The target is a DUF952 domain-containing protein from Chloroflexota: MIYHIVPKQVWQEQPSGQPYRHASLESEGFIHCTGTPPLLVRVANHFYGDVPGDFAILCIDEAKVQAPVQWEPVGEHEFPHIYGPLNLDAVMGVVAFPRNALGKFLLPPELTEE

The starting binder is a 117-residue nanobody: QVQLQESGGGLVQAGGSLRLSCKASGIIFRLPVTTWYRQAPGKERELVALITDVGRTSTVDSVKGRFTISRDNVQNTVYLEMNNLKPEDTAVYYCNAPSRLSFEHYWGQGTQVTVSS

Predicted starting complex, target first:
Amino acid sequence: MIYHIVPKQVWQEQPSGQPYRHASLESEGFIHCTGTPPLLVRVANHFYGDVPGDFAILCIDEAKVQAPVQWEPVGEHEFPHIYGPLNLDAVMGVVAFPRNALGKFLLPPELTEE
Amino acid sequence: QVQLQESGGGLVQAGGSLRLSCKASGIIFRLPVTTWYRQAPGKERELVALITDVGRTSTVDSVKGRFTISRDNVQNTVYLEMNNLKPEDTAVYYCNAPSRLSFEHYWGQGTQVTVSS
């Protein structure tokens, strides 16, 4: 399972029946994902801790992704990158990303059993 | 490697307008979040506005309706358009972006905005 962070509204506004396309496909050529829930929480707070609003997590079965997936080193970690649009049948679940009163992202209960 | 450069500050009379620019160099991709902060003399640095790589924006209540943040993806530049400026807007304005290479942030050197009454 690999994980992708997206604003809830952006996910809700995706055209139905089409592959998911993140803005990073245009600017970087790939969709950013994270390999573990604890690292995902750290990534979310690093980029989006001050960004208001609700976020969601796409839980992605890497084996079902049709576009190339490459695990690339960034600092001391490896991150999976999806080089193309994400086929929706690879999305096994969409989980709300909880935040505390200060806006800090918290580990979702749904991902604590992994 | 990545550098953020602010420009567009200066002296303006109350009620006037300025447009600040934050140009990112040393990258070929869109930064996930770019944030404007400001720091007035003797005060702590405060968040003013931010914009995400998907185009979502946020502004703090004290500048809502007067400041607009926008992005030019071709030039890798984020703008802060400041209208109806007040003396309390006087500060050094900084742009900030989180790194994709570490859990650190990039900071510009700042640009001075001075609003006279």
């Amino acid at each position: 399972m690999i994980y992708h962070i997206v604003p809830k509204q952006v996910w809700q506004e995706q055209p139905s029946g089409q592959p998911y396309r993140h803005a990073s496909l245009e600017s970087e050529g790939f969709i950013h994902c994270t390999g573990t829930p604890p690292l995902l929480v750290r990534v979310a707070n690093h980029f989006y801790g001050d960004v208001p609003g609700d976020f969601a997590i796409l839980c992605i079965d890497e084996a079902k992704v049709q576009a190339p997936v490459q695990w690339e080193p960034v600092g001391e970690h490896e991150f999976p990158h999806i080089y193309g649009p994400l086929n929706l049948d690879a999305v096994m679940g969409v989980v709300a990303f909880p935040r505390n009163a200060l806006g800090k992202f918290l580990l979702p209960p749904e991902l604590t059993e992994e | 490697q990545v550098q953020l450069q602010e420009s567009g500050g200066g002296l303006v009379q109350a009620g006037g307008s300025l447009r600040l620019s934050c140009k990112a160099s040393g990258i070929i991709f869109r930064l996930p979040v770019t944030t404007w902060y400001r720091q007035a003399p003797g005060k702590e640095r405060e968040l003013v506005a931010l914009i995400t790589d998907v185009g979502r924006t946020s502004t703090v209540d004290s500048v809502k309706g007067r400041f607009t943040i926008s992005r030019d993806n071709v030039q890798n530049t984020v703008y802060l358009e400041m209208n109806n400026l007040k003396p309390e807007d006087t500060a050094v304005y900084y742009c900030n972006a989180p790194s994709r290479l570490s859990f650190e942030h990039y900071w510009g050197q700042g640009t001075q905005v001075t609003v006279s009454s």

Numbering runs sequentially along each chain, not by an antibody scheme. The target site includes a helix bearing R42, H46, F47 and Y48, followed by a loop with D50, V51 and P52. Around them lie P7, V10, H22, A23, S27, E28, H32 and the stretch from V74 to E76.

All structures and effects here come from computation, not from experiment. Edited residues always belong to the binder. Each variant is built on the running best, initially the starting nanobody, and edits carry forward only where stated.

## Variant 1: R100F

Problem: R100 in CDR3 lies against target E28, H32 and F47, with a salt bridge to E28 and a hydrogen bond to H32. Were the binder to carry R100F, how would it fare?

Solution: Likely worse than the running best. Phenylalanine still rests on target H32 and F47 but makes neither polar interaction, which suggests that bulk alone is not enough here.

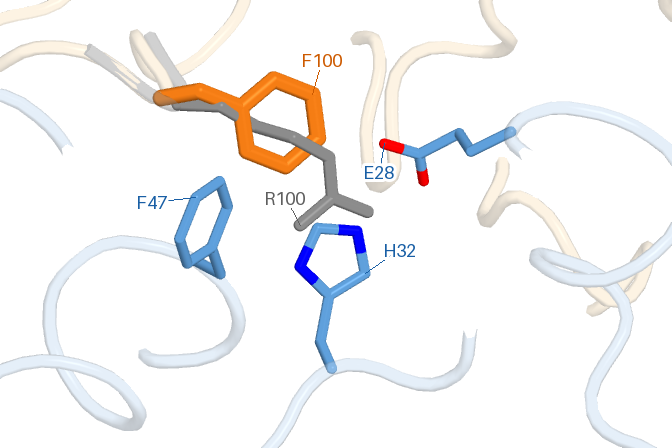
R100F beside target E28, H32 and F47, with the old side chain gray, the new one orange and target residues blue. Dashes in these pictures mark polar contacts in a single prediction; a bond that most other predictions lack is treated as absent in the text.

## Variant 2: P32F+V33D+R100T

Problem: In CDR1, P32 touches target F47 and V33 touches target Y48 and V51, while R100 reaches target E28, H32 and F47. Does P32F+V33D+R100T improve recognition?

Solution: No, predicted recognition worsens sharply, and no reliable binding arrangement emerges. A charge against hydrophobic side chains and the loss of arginine's reach could both hurt, but the edits cannot be separated.

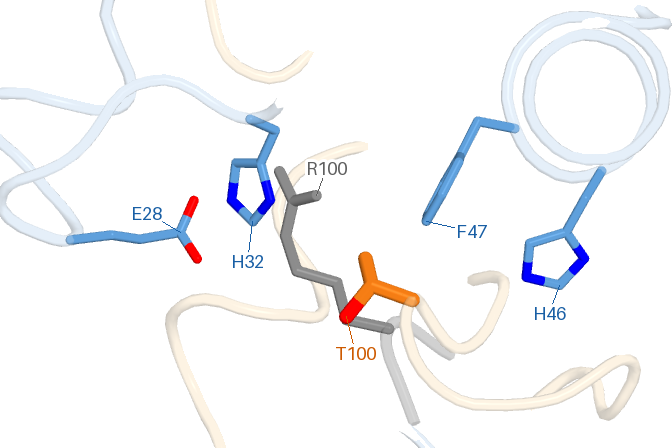
R100T overlaid on the earlier pose, near target E28, H32, H46 and F47.

## Variant 3: V54T

Problem: V54 in CDR2 only grazes target V10 and A23. Would swapping the running best for V54T be an improvement?

Solution: No, a large setback is predicted, with the binder's placement left uncertain. Threonine trades a methyl for a hydroxyl, which may suit these nonpolar neighbours poorly, though such light contact hardly explains the size of the loss.

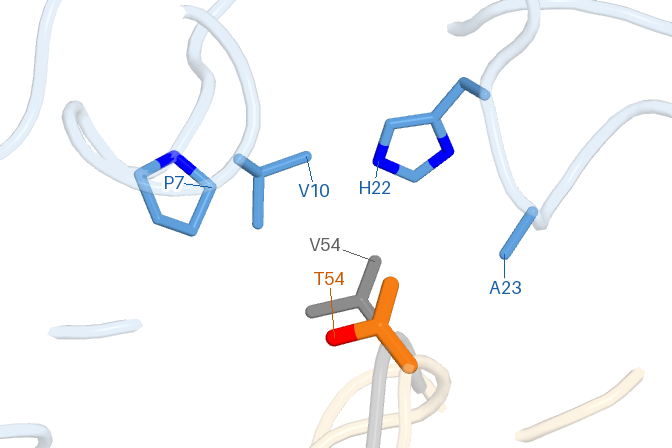
V54T overlaid on the earlier pose, near target P7, V10, H22 and A23.

## Variant 4: R100Q+F103T+E104S

Problem: In CDR3, R100 engages target E28, H32 and F47, F103 covers target L39, R42, V43 and H46, and E104 brushes that same histidine. Does R100Q+F103T+E104S bind more tightly?

Solution: No, it is expected to bind far less tightly, and the complex cannot be modelled with confidence. Shrinking two large contact residues together probably removes too much of CDR3's hold.

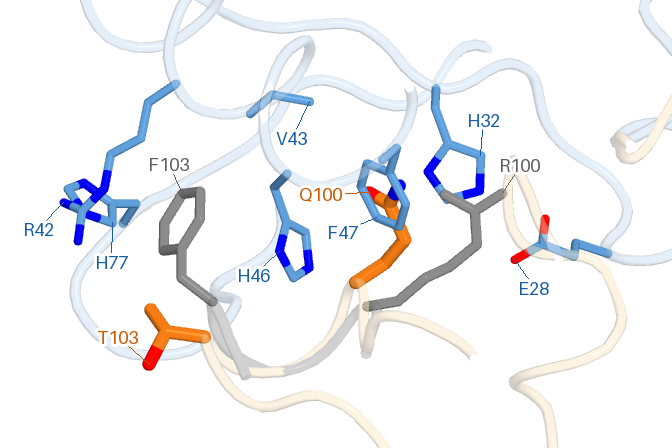
R100Q and F103T overlaid on the earlier pose, near target E28, H32, R42, H46 and F47.

## Variant 5: S102L

Problem: S102 in CDR3 makes a backbone hydrogen bond to target H46. What does S102L do to affinity?

Solution: It lowers predicted affinity. Leucine leans on target V43 and H46, and binder L101 gains target V74, but the backbone bond is gone. Binder R100 also lets go of target H32, and binder Y37 loses its hydrogen bond to target D50. The added packing apparently fails to repay those bonds.

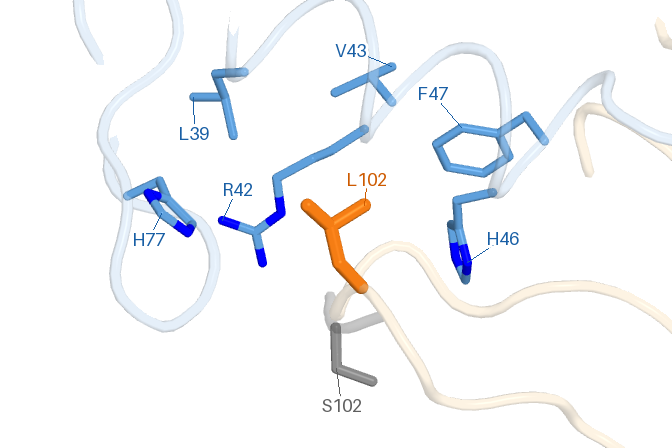
S102L among target L39, R42, V43, H46 and F47.

## Variant 6: S99G+R100H+S102Y

Problem: S99 and S102 both form backbone hydrogen bonds to target H46, and between them R100 meets target E28, H32 and F47. Is S99G+R100H+S102Y a help, a hindrance or neither?

Solution: A major hindrance to predicted binding, leaving no trustworthy pose. Glycine may loosen the loop, histidine may fall short and tyrosine may crowd the site, but none is tested alone.

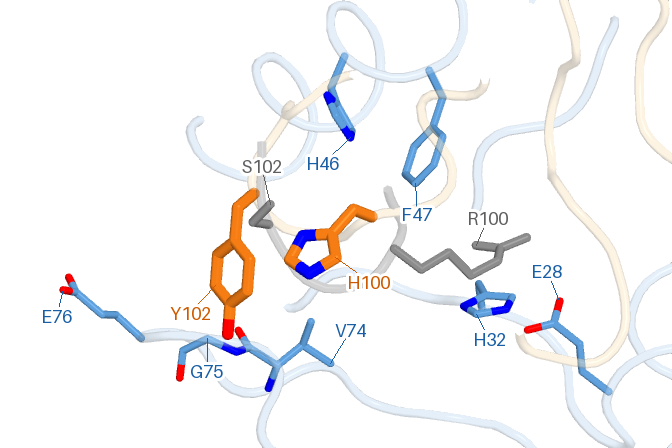
R100H and S102Y overlaid on the earlier pose, near target E28, H32, H46, F47 and V74.

## Variant 7: H105Q

Problem: H105 in CDR3 makes only glancing contact with target H46. How would a binder carrying H105Q fare?

Solution: Likely far worse than the running best. Its position on the target becomes uncertain, a result that the faint original contact does not explain.

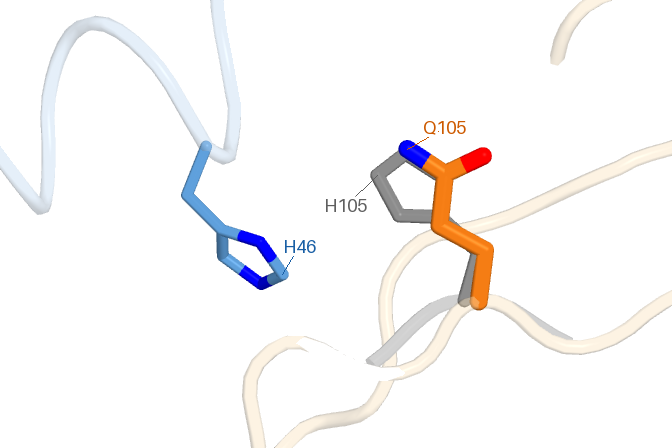
H105Q overlaid on the earlier pose, beside target H46.

## Variant 8: R56L

Problem: R56 in CDR2 just reaches target V10. Does R56L confer improved recognition?

Solution: Yes, predicted recognition improves greatly, and this variant becomes the running best. Leucine settles against target P7, while binder V54 now sits firmly on target V10. This small nonpolar patch probably suits a compact hydrophobic side chain better than a long, charged one.

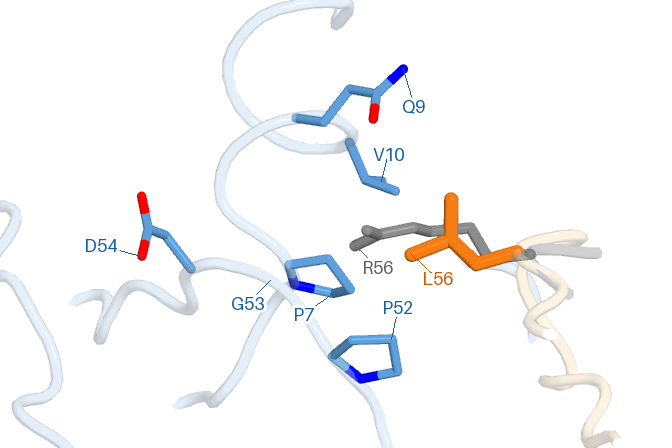
R56L near target P7, Q9, V10 and P52.

## Variant 9: L50K

Problem: L50 in CDR2 rests on target D50 and V51. Would adding L50K improve on the running best?

Solution: No, the prediction is a severe setback, with no dependable pose. Although lysine could in principle pair with target D50, it may instead bury its charge beside target V51 and spoil a close hydrophobic fit.

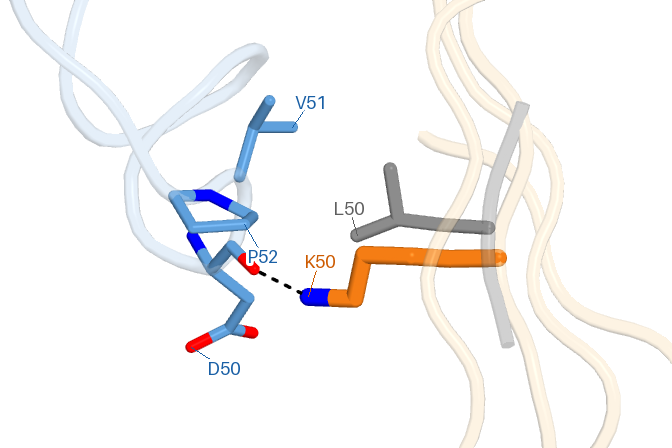
L50K beside target D50, V51 and P52.

## Variant 10: S99L

Problem: S99 in CDR3 holds target H46 through a backbone hydrogen bond. Does S99L bind more tightly than the running best?

Solution: No, less tightly, as modelled. The bond survives, but packing is lost between binder R30 and target S27, binder R100 and target E28, and binder F103 and target L39. The larger side chain may nudge the surrounding loops out of place.

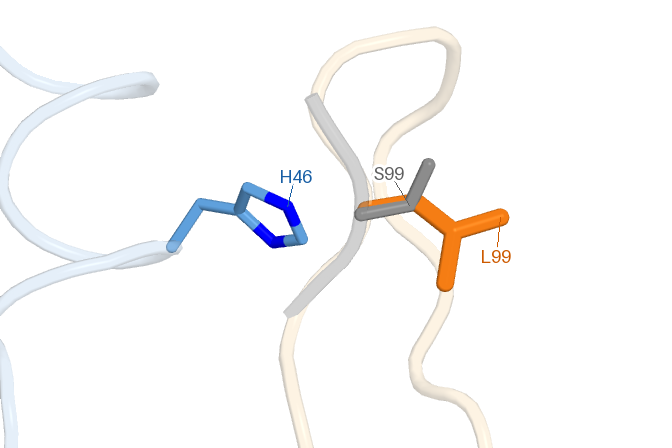
S99L beside target H46.

## Variant 11: F29L+P32A+R100P

Problem: In CDR1, F29 lies on target E28 and P32 on target F47. Binder R100 touches both, along with target H32. What does F29L+P32A+R100P do to affinity?

Solution: It lowers computed affinity steeply. The binder shifts, L29 and A32 find no lasting contact, and P100 only skims target F47 and V74. Binder R30 and V54 also lose their packing on target S27 and V10, respectively. Together, the smaller residues probably leave target F47 poorly covered.

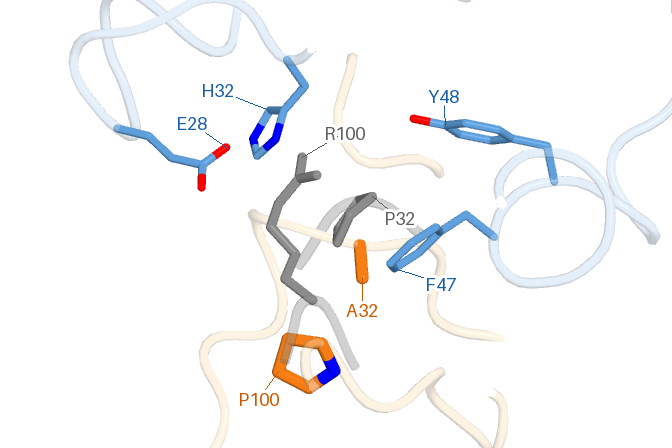
R100P and P32A near target E28, H32, F47 and Y48.

## Variant 12: L50Y+D53S+H105L

Problem: L50 sits against target D50 and V51, D53 in CDR2 brushes target H22 and A23, and H105 grazes target H46. What is the verdict on L50Y+D53S+H105L: help, hindrance or neither?

Solution: A large predicted hindrance, and no convincing complex forms in the model. Tyrosine may be too bulky for leucine's place, though either other edit could contribute.

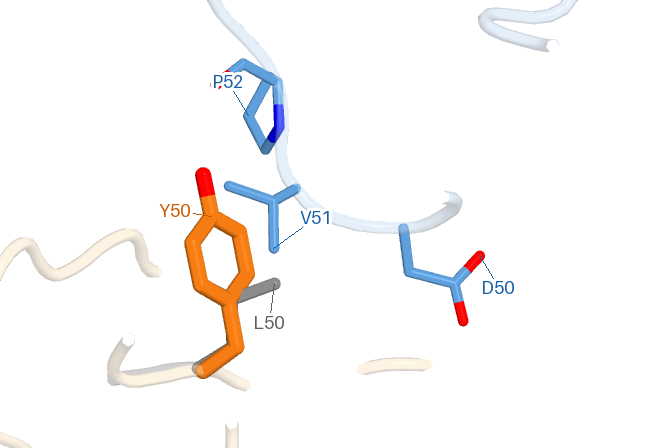
L50Y beside target D50, V51 and P52.

## Variant 13: L56Y

Problem: L56 in CDR2 now rests on target P7. Were the binder to carry L56Y, how would it compare?

Solution: Likely worse than the running best. Tyrosine lies on target V51 and P52 instead, and binder V54 loses its close fit with target V10. This supports the idea that leucine's value lies in securing the patch at target P7 and V10.

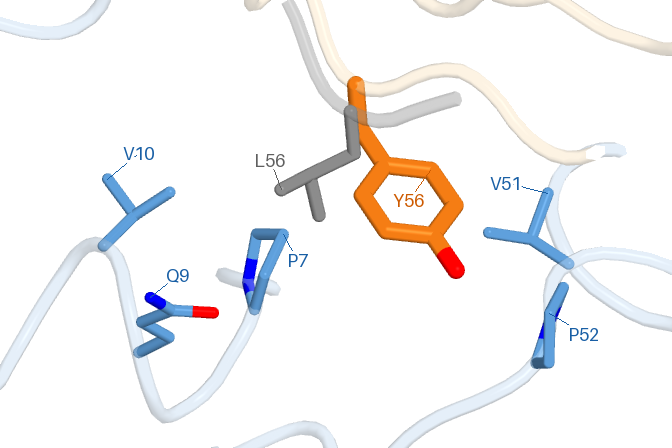
L56Y among target P7, V10, V51 and P52.

## Variant 14: L50H+D53Q+S58V

Problem: Within CDR2, L50 contacts target D50 and V51, D53 lightly meets target H22 and A23, and S58 lies on target P52. Does L50H+D53Q+S58V improve recognition?

Solution: No, recognition is predicted to be much poorer, and the pose is too uncertain to read. A polar ring at binder position 50 may fit badly, but its share of the loss is unknown.

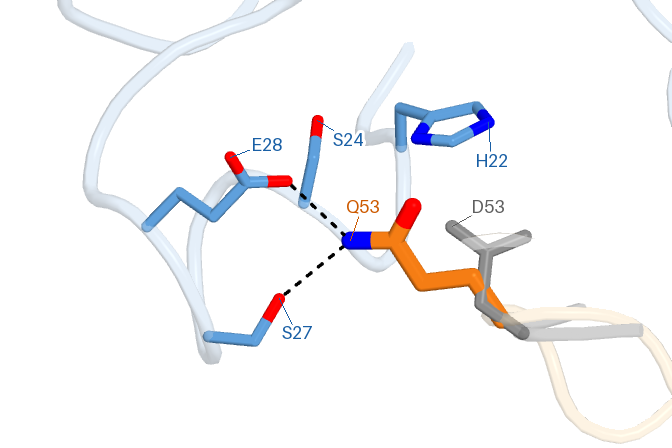
D53Q near target H22, S24, S27 and E28.

## Variant 15: I28V+V33I+S99T

Problem: I28 in CDR1 skims target S27, V33 fits against target Y48 and V51, and S99 has a backbone hydrogen bond to target H46. Would switching to I28V+V33I+S99T be an improvement?

Solution: No, a large setback is expected. V28 has no stable contact, T99 keeps the bond, and I33 meets target F47 instead of Y48 and V51. These conservative edits may add bulk where there is little room, though no single one can be blamed.

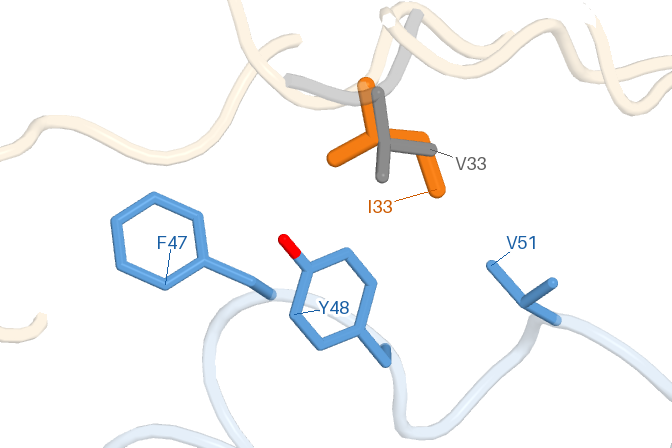
V33I beside target F47, Y48 and V51.

## Variant 16: I28L+L31S+F103D

Problem: In CDR1, I28 grazes target S27 and L31 has no consistent partner. In CDR3, F103 covers target L39, R42, V43 and H46. Does I28L+L31S+F103D bind more tightly?

Solution: Yes, it is predicted to bind more tightly, and all three edits join R56L in the running best. D103 forms a salt bridge with target R42, S31 brushes target F47, and L28 makes no lasting contact. Binder R30, P32 and V54 gain packing on target E28, Y48 and P7, respectively, while binder R100 loses both its packing and its salt bridge with target E28. The new charge pair and a resettled CDR1 plausibly outweigh the losses, but the credit belongs to the set.

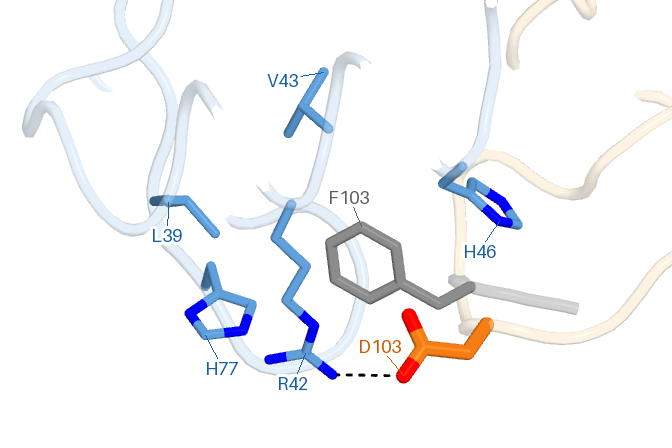
F103D near target L39, R42, V43 and H46.

## Variant 17: V33I+L50K+E104L

Problem: V33 touches target Y48 and V51, L50 touches target D50 and V51, and E104 just reaches target H46. What does V33I+L50K+E104L do to affinity?

Solution: It greatly lowers predicted affinity, and the binder cannot be placed reliably. L50K did the same alone, so the lysine may be enough to explain this.

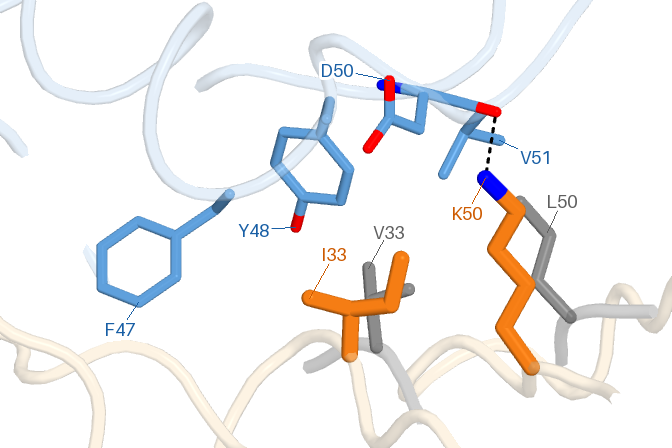
L50K and V33I near target F47, Y48, D50 and V51.

## Variant 18: R100Y

Problem: R100 now lies against target H32 and F47 and hydrogen-bonds to that histidine. Is R100Y a help, a hindrance or neither?

Solution: A strong hindrance to predicted binding. Tyrosine keeps both packing partners but loses the hydrogen bond, as phenylalanine did. With the salt bridge to target E28 already absent, this suggests that arginine's bond to target H32 matters in itself.

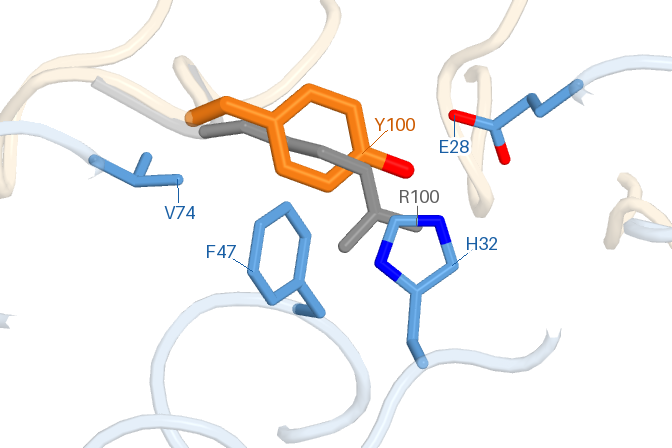
R100Y among target E28, H32, F47 and V74.

## Variant 19: D53E+V54I+P98L

Problem: D53 brushes target H22 and A23, V54 nestles among target P7, V10 and H22, and P98 in CDR3 rests on target H46 and F47. How would D53E+V54I+P98L fare?

Solution: Likely far worse than the running best, with no credible pose to inspect. Each edit enlarges a side chain, and losing proline may also relax CDR3, so crowding and altered loop shape are both possible causes.

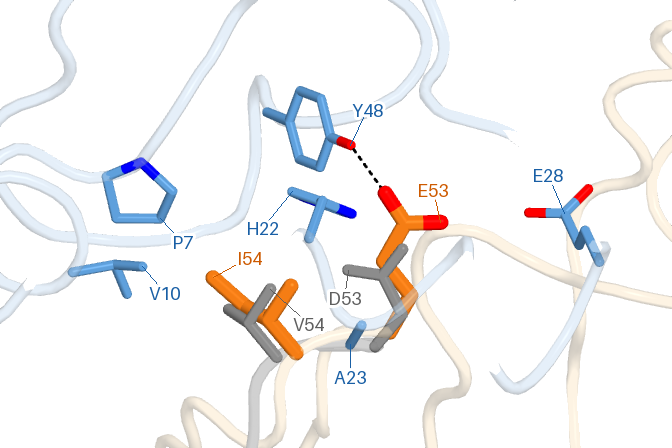
V54I and D53E near target P7, V10, H22 and A23.

## What this target wants

The overall best design carries I28L+L31S+R56L+F103D. It has a confidently modelled interface and is predicted to bind far better than the starting nanobody.

Its sequence is: QVQLQESGGGLVQAGGSLRLSCKASGILFRSPVTTWYRQAPGKERELVALITDVGLTSTVDSVKGRFTISRDNVQNTVYLEMNNLKPEDTAVYYCNAPSRLSDEHYWGQGTQVTVSS

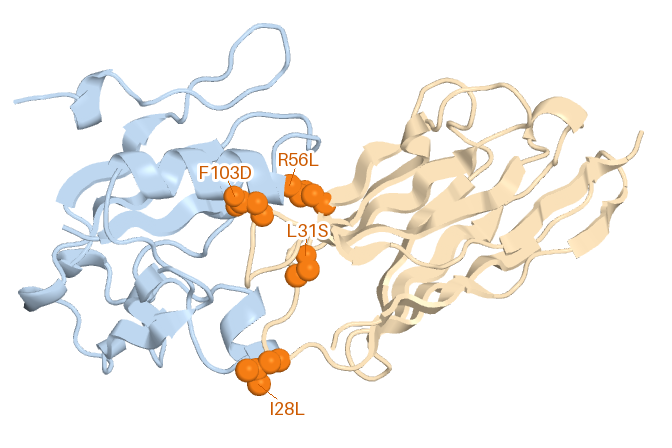
The whole final complex, with the target pale blue, the binder pale orange and the side chains changed by I28L+L31S+R56L+F103D as orange spheres.

The predictions favor compact hydrophobic side chains in CDR2: V54 and L56 against target P7 and V10, and L50 against target D50 and V51. Leucine at 56 is the one gain traced to a single edit. In CDR1, the favored design keeps P32 and V33 over target F47, Y48 and V51, although these positions are only edited in combination.

In CDR3, the predictions favor arginine at 100, which both covers target F47 and hydrogen-bonds to target H32. They also favor small serines at 99 and 102, where backbone bonds hold target H46. Aspartate at 103, facing target R42, is supported only together with I28L+L31S.

The predictions argue against aromatic rings at binder positions 56 and 100, lysine at 50, threonine at 54 and leucine at 99 or 102. They also favor keeping binder H105, a reminder that a residue with little target contact is not necessarily free to change.